The target is a histidine kinase from Solirubrobacter, possibly just one domain of it: MSEIRTLVGEAAIPVALDTTGEPRHVPEIVGASAHRVIRTALDAASSASEASVVIEYVPGALVIQVDDDGGGRCSRDFAELRELAAALGGGLRATAGPDGFRVRAWLPTEGQPPSPGAPPAPR

The starting binder is a nanobody (VHH): QLQLQESGPGLVKPSETLSLTCTVSKGSVSFRLFAWGWIRQPPGKGLEWIGHIRGTGTAEYEPSLENRVTISVDTSKNQFSLKLSSVTAADTAVYYCARWDFFGELSHRGQGTLVTVSS

Predicted structure:
Amino acid sequence: MSEIRTLVGEAAIPVALDTTGEPRHVPEIVGASAHRVIRTALDAASSASEASVVIEYVPGALVIQVDDDGGGRCSRDFAELRELAAALGGGLRATAGPDGFRVRAWLPTEGQPPSPGAPPAPR
Amino acid sequence: QLQLQESGPGLVKPSETLSLTCTVSKGSVSFRLFAWGWIRQPPGKGLEWIGHIRGTGTAEYEPSLENRVTISVDTSKNQFSLKLSSVTAADTAVYYCARWDFFGELSHRGQGTLVTVSS
Repeated sequence: MSEIRTLVGEAAIPVALDTTGEPRHVPEIVGASAHRVIRTALDAASSASEASVVIEYVPGALVIQVDDDGGGRCSRDFAELRELAAALGGGLRATAGPDGFRVRAWLPTEGQPPSPGAPPAPR
Repeated sequence: QLQLQESGPGLVKPSETLSLTCTVSKGSVSFRLFAWGWIRQPPGKGLEWIGHIRGTGTAEYEPSLENRVTISVDTSKNQFSLKLSSVTAADTAVYYCARWDFFGELSHRGQGTLVTVSS
């Protein structure tokens, strides 16, 4: 959380940061993934004058939403972020709206629950 | 977490002005990305949108109420307000302050406050 507050405070535009749900500890990979989503989404908002970041704690996941008022004027490609979220068992949706752009990422916090003692199959 | 809290009189006399304030905590009313405004629920009816404002920009109102409603923002107190003039019994309702995102989705709603218009 402190790294995300720093990231938001260093943004080139004003950013509203909001947290919803019951805050809890999340795995380090989930926190780092959330930071990457926010950084990449804010960097892509180069034409925006404002942005908002919502960190939502839900059962079993952390949801990250980044909105900006830059619109769909520029094409934005989040393929790497989509792969990042998918690796955690989640997803990412990027939507151009009439007044801006939304990135919403769903990052599972519990991971895949392997059976104890059962190694994954080799590739 | 963002919190919205309504305040104001629960009883208003007919023909007078209904006046409510919403205090915003853990957020800023000055961001134009959000809309801040009011909805109400008359007894036995569904929710009715009253109006909203984005930051300190121009407010938009339900057309049937436009002549009687004013929504304003006080950025120094991080509050926004509702004034509804010339009230009648038909204006009795639970009033909620609310925030909408730029997609027009309701993102947060206060707990609501009952306002009764009665002699």

The site spans several target strands and their adjoining loops. The nanobody's CDR1 lies against target Pro14 to Ala16 and Glu50 to Ser52, while CDR3 reaches target Asp18, Asp67 and the stretch from Thr95 to Arg102. Numbering is sequential along each chain and follows no antibody scheme. Every structure and binding outcome here is computed, and none is measured.

## Candidate 1: F34N

Binder Phe34, in CDR1, rests against target Ser52. What does F34N do to binding? Predicted binding becomes much weaker.

The model no longer places the nanobody with confidence. A small polar amide probably cannot fill the space the ring occupies.

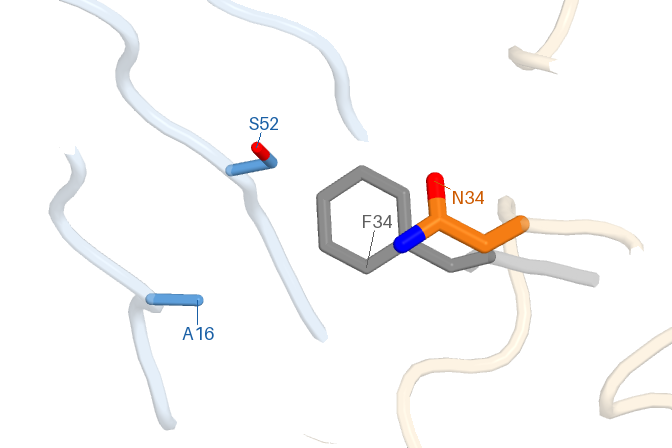
F34N beside target Ala16 and Ser52, with the old side chain gray, the new one orange and target residues blue. Only one of the repeated predictions is pictured each time, with dashes for its possible hydrogen bonds; the description keeps to bonds found in a majority of the models.

## Candidate 2: F31Y

Binder Phe31, also in CDR1, covers target Pro14, Val15, Ala16 and Glu50. Does F31Y leave binding unchanged? No, predicted binding falls sharply.

No reliable pose emerges. Tyrosine adds only a hydroxyl, so this largely nonpolar patch may lack the room or a hydrogen-bond partner for it.

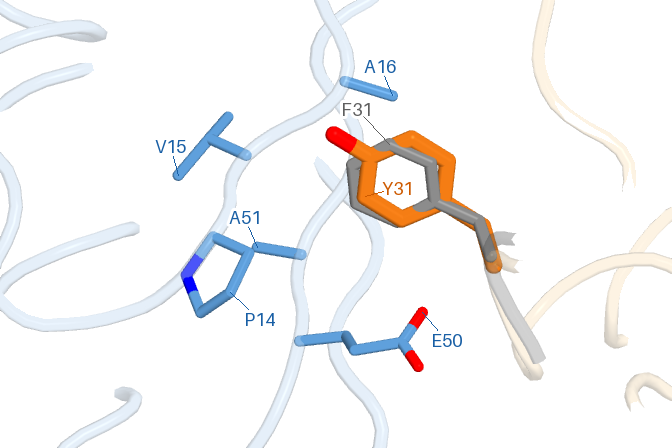
F31Y with target Pro14, Val15, Ala16 and Glu50.

## Candidate 3: F34Y

If F34Y adds a hydroxyl to the binder ring touching target Ser52, does binding go down? Yes, it is predicted to drop steeply, and the starting design stays in place.

Again the pose is uncertain. With both asparagine and tyrosine faring badly, the position seems to need bulk without a polar tip.

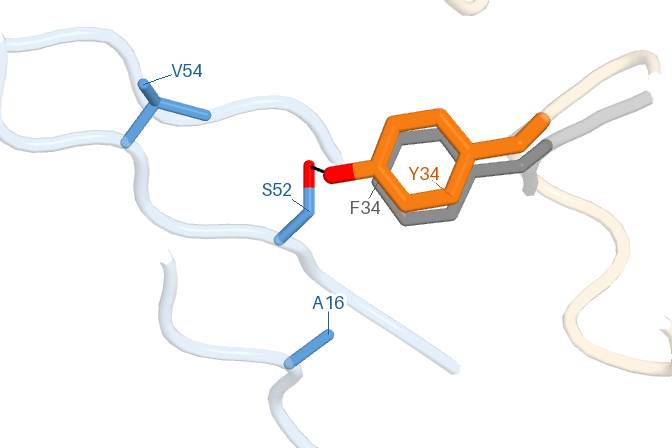
F34Y with target Ala16, Ser52 and Val54.

## Candidate 4: F102G

In CDR3, binder Phe102 lies against target Asp67, Asp99 and Gly100. Would F102G be a step backward? No, it is a predicted step forward, and this becomes the best design so far.

Glycine makes no lasting target contact, and binder Gln1 loses its hydrogen bond to the backbone of target Gly21, so the contacts don't explain the gain. Perhaps a large ring fits so awkwardly among the aspartates that having no side chain is preferable.

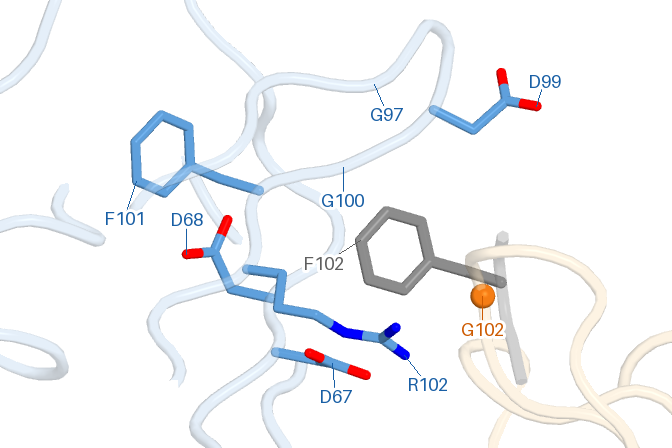
F102G with target Asp67, Asp99, Gly100 and their neighbors.

## Candidate 5: R32K

Binder Arg32, in CDR1, hydrogen-bonds through its backbone to target Glu50. What does R32K do to affinity? It leaves predicted affinity about where it is, so arginine stays.

Lysine keeps that bond and also leans on Glu50. The tie makes sense, since the swap preserves both the backbone and the positive charge.

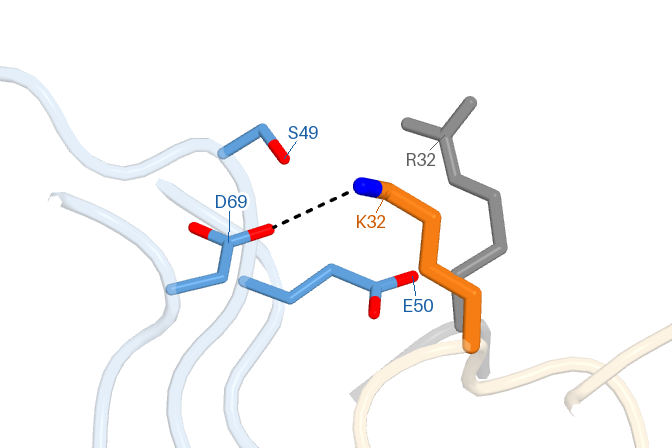
R32K with target Ser49, Glu50 and Asp69.

## Candidate 6: F103Y

Binder Phe103, in CDR3, nestles against target Thr95, Gly97, Gly100, Phe101 and Arg102. True or false: with F103Y, the nanobody binds less well than the best design so far? True, and by a wide predicted margin.

The model cannot settle on a bound arrangement. The target's glycines probably let the ring sit close to the backbone, leaving little space for a hydroxyl.

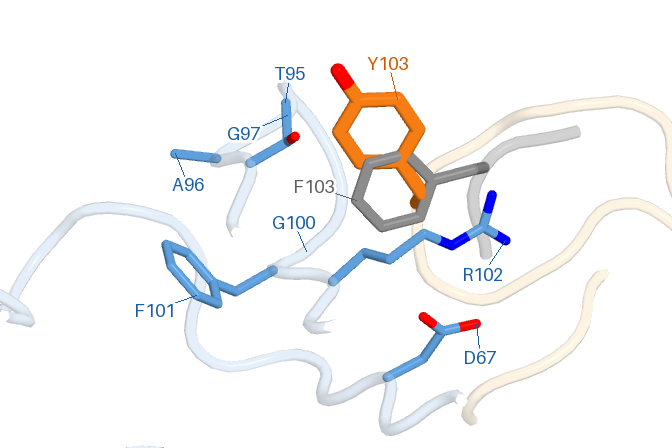
F103Y with target Thr95, Gly97, Gly100, Phe101 and Arg102.

## Candidate 7: L33I

Binder Leu33, in CDR1, touches target Ala51, Ser52 and Asp67 to Asp69, and its backbone hydrogen-bonds to Glu50. What consequence does L33I have? Predicted binding becomes stronger, and the mutation is carried forward with F102G.

Isoleucine keeps the hydrogen bond and sits against target Glu50, Ala51, Asp67 and Asp68. Binder Arg32 now presses on Glu50 too, while binder Gln1 meets target Thr20 and regains its bond to Gly21. Branching nearer the backbone may steady CDR1 in a better-fitting shape.

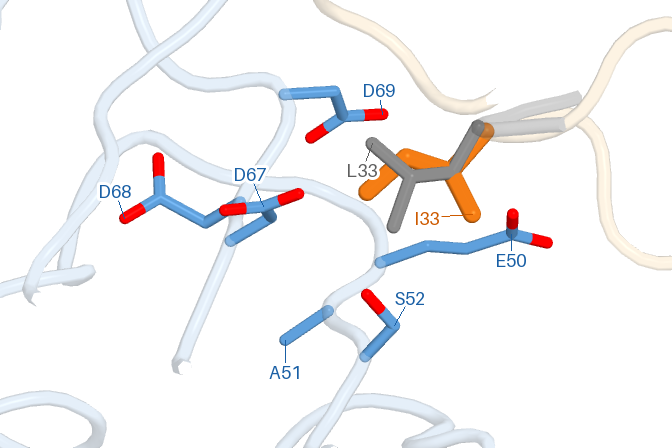
L33I with target Glu50 to Ser52 and Asp67 to Asp69.

## Candidate 8: S30N

Binder Ser30, in CDR1, only grazes target Glu50. Is binding unchanged by S30N? Yes, the prediction is about the same, and serine is kept.

Asparagine is just as peripheral, which is probably why trading one small polar group for another matters little.

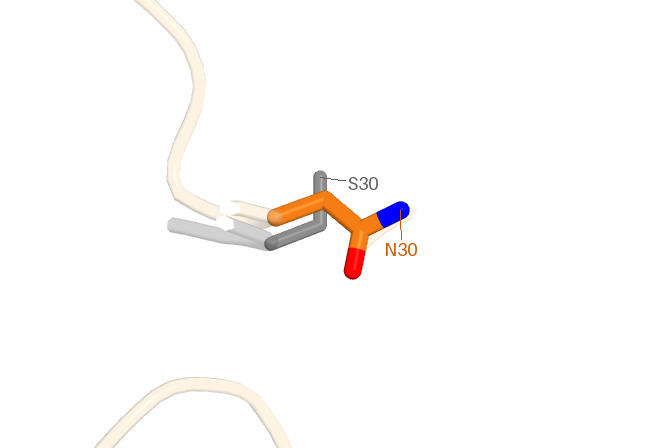
S30N, with no target residue close enough to be drawn.

## Candidate 9: G102I

Binder Gly102 has no consistent contact with the target. So if G102I puts a side chain back, does binding go down? No, predicted binding goes up, giving a new best design so far.

Isoleucine fits against target Asp67, Asp69, Asp99 and Gly100. Binder Phe103 also reaches target Ala96, although binder Arg32 loses its packing and a salt bridge with target Glu50. Since glycine beats phenylalanine and isoleucine beats glycine, shape seems to matter: a compact branched group may fill space that a ring crowds.

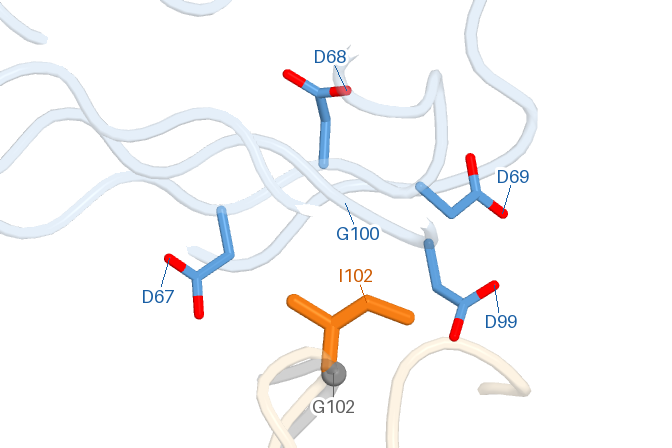
G102I with target Asp67 to Asp69, Asp99 and Gly100.

## Candidate 10: F31E

Binder Phe31 still covers target Pro14 to Ala16 and Glu50. Would F31E set the binder back? Yes, predicted binding worsens greatly.

Glutamate merely brushes target Ala16 and Glu50. The likely costs are lost nonpolar packing and a negative charge placed near another.

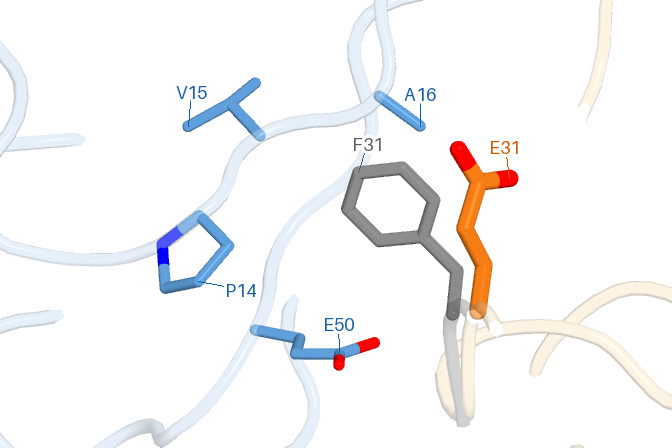
F31E with target Pro14, Val15, Ala16 and Glu50.

## Candidate 11: F103P

Binder Phe103 now contacts target Thr95 to Gly97 and Gly100 to Arg102. What does F103P do to affinity? It reduces predicted affinity drastically.

There is no trustworthy pose to inspect. Proline removes the broad aromatic face and restricts the backbone, and either change could unseat CDR3.

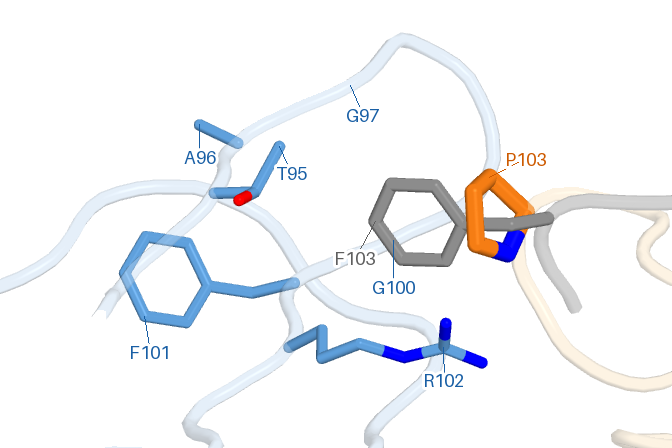
F103P with target Thr95 to Gly97 and Gly100 to Arg102.

## Candidate 12: F31L

F31L puts another nonpolar group where binder Phe31 meets target Pro14 to Ala16 and Glu50. True or false: this binds less well than the best design so far? True, predicted binding is weaker, though the drop is milder than with tyrosine or glutamate.

Leucine holds on to target Ala16 and Glu50 but misses Pro14 and Val15. Binder Ile33 also trades target Asp67 for Ser52 and Asp69. Leucine appears to have suitable chemistry but too little reach.

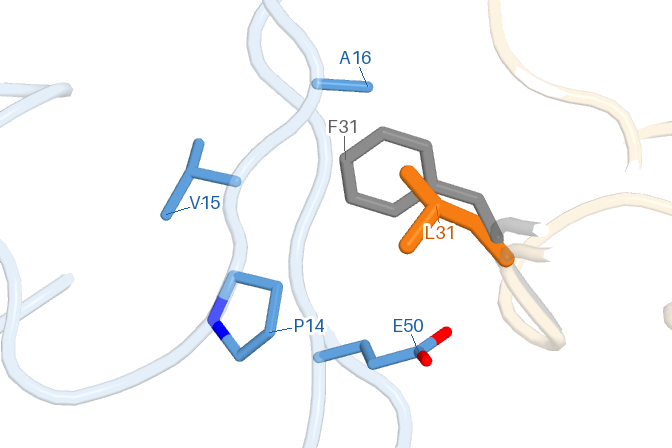
F31L with target Pro14, Val15, Ala16 and Glu50.

## Candidate 13: H108N

Binder His108, in CDR3, makes only glancing contact with target Asp18. How does H108N affect binding? The prediction hardly moves, so histidine remains.

Asparagine likewise just skims Asp18. Binder Arg99 loses its salt bridge to that residue, while binder Arg32 gains one to target Glu50 and binder Ile33 reaches target Asp69. These shifts may roughly cancel.

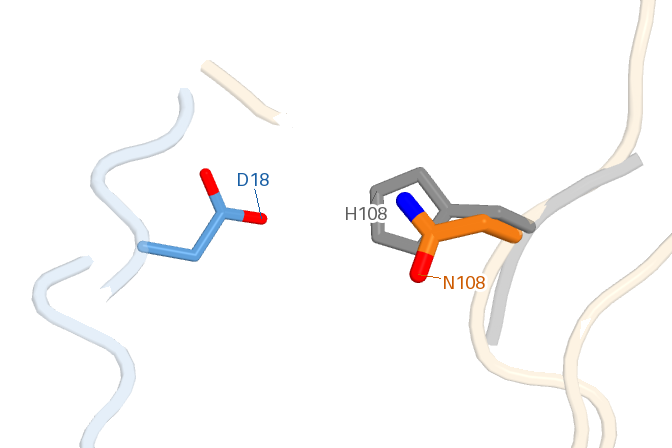
H108N with target Asp18.

## Candidate 14: S30P

Binder Ser30 sits at the rim, just within reach of target Glu50. Does S30P leave binding as it is? No, predicted binding goes down a long way.

Proline has no stable target contact. Binder Arg32 gains a salt bridge to target Glu50 and binder Ile33 touches target Ser52, so the contacts don't account for the loss. Because asparagine is tolerated, proline's rigid backbone or missing amide hydrogen may be straining CDR1.

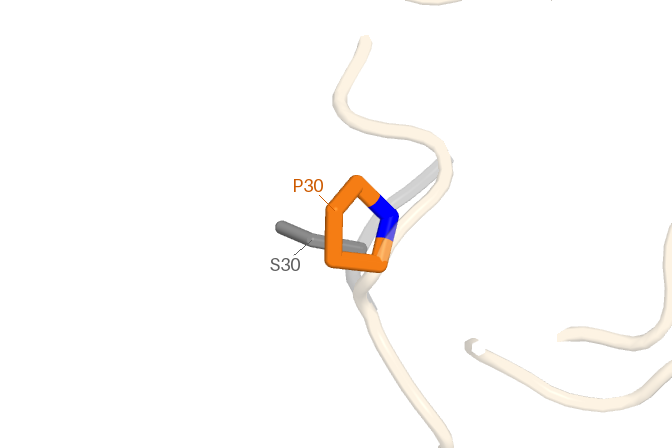
S30P, with no target residue near enough to be shown.

## Candidate 15: D101E

Binder Asp101, in CDR3, forms a salt bridge with target Arg102 while sitting near the like charge of target Asp67. If D101E lengthens it, does binding go down? No, predicted binding holds steady, and aspartate stays.

Glutamate keeps both charge interactions and adds a hydrogen bond to target Gln65, while binder Phe103 loses touch with target Ala96. It looks like an even trade.

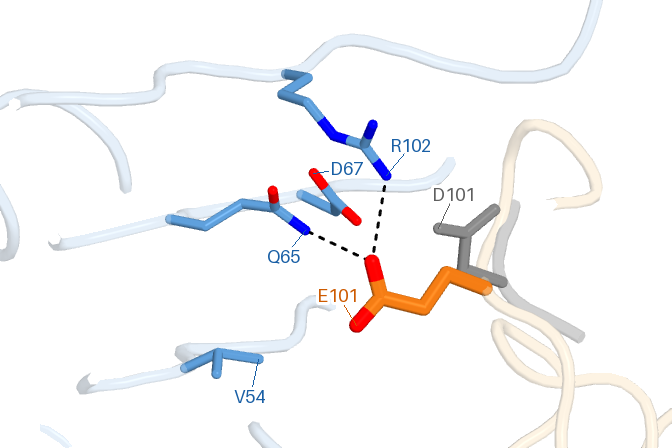
D101E with target Val54, Gln65, Asp67 and Arg102.

## What this target wants

The best design overall is candidate 9, which differs from the start by L33I and F102I. It has a confidently modelled interface and is predicted to bind far better than the starting nanobody.

Its sequence is: QLQLQESGPGLVKPSETLSLTCTVSKGSVSFRIFAWGWIRQPPGKGLEWIGHIRGTGTAEYEPSLENRVTISVDTSKNQFSLKLSSVTAADTAVYYCARWDIFGELSHRGQGTLVTVSS

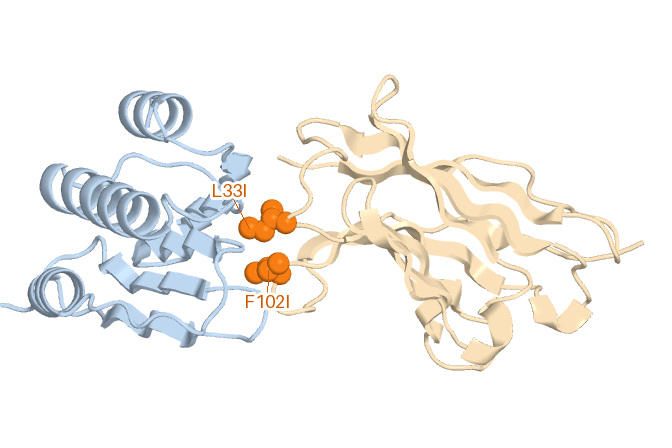
The whole final complex, with the target pale blue, the binder pale orange and the side chains from L33I and F102I as orange spheres.

The predictions favor phenylalanine at binder positions 31, 34 and 103, which appear to carry the interface. Phe31 covers target Pro14 to Ala16, Phe34 meets target Ala16 and Ser52, and Phe103 lies along target Thr95 to Arg102. At binder positions 33 and 102, beside the target's cluster of aspartates, they favor compact, branched isoleucine.

Polar contacts surround this core. The backbones of binder Arg32 and Ile33 bond to target Glu50, binder Arg99 pairs with target Asp18, and binder Asp101 and Glu105 pair with target Arg102. Modest polar swaps at binder positions 30, 32, 101 and 108 make little predicted difference.

In the binder, the predictions argue against adding a hydroxyl to any of the three key rings, replacing them with smaller or charged side chains, putting phenylalanine at 102, or introducing proline at 30 or 103.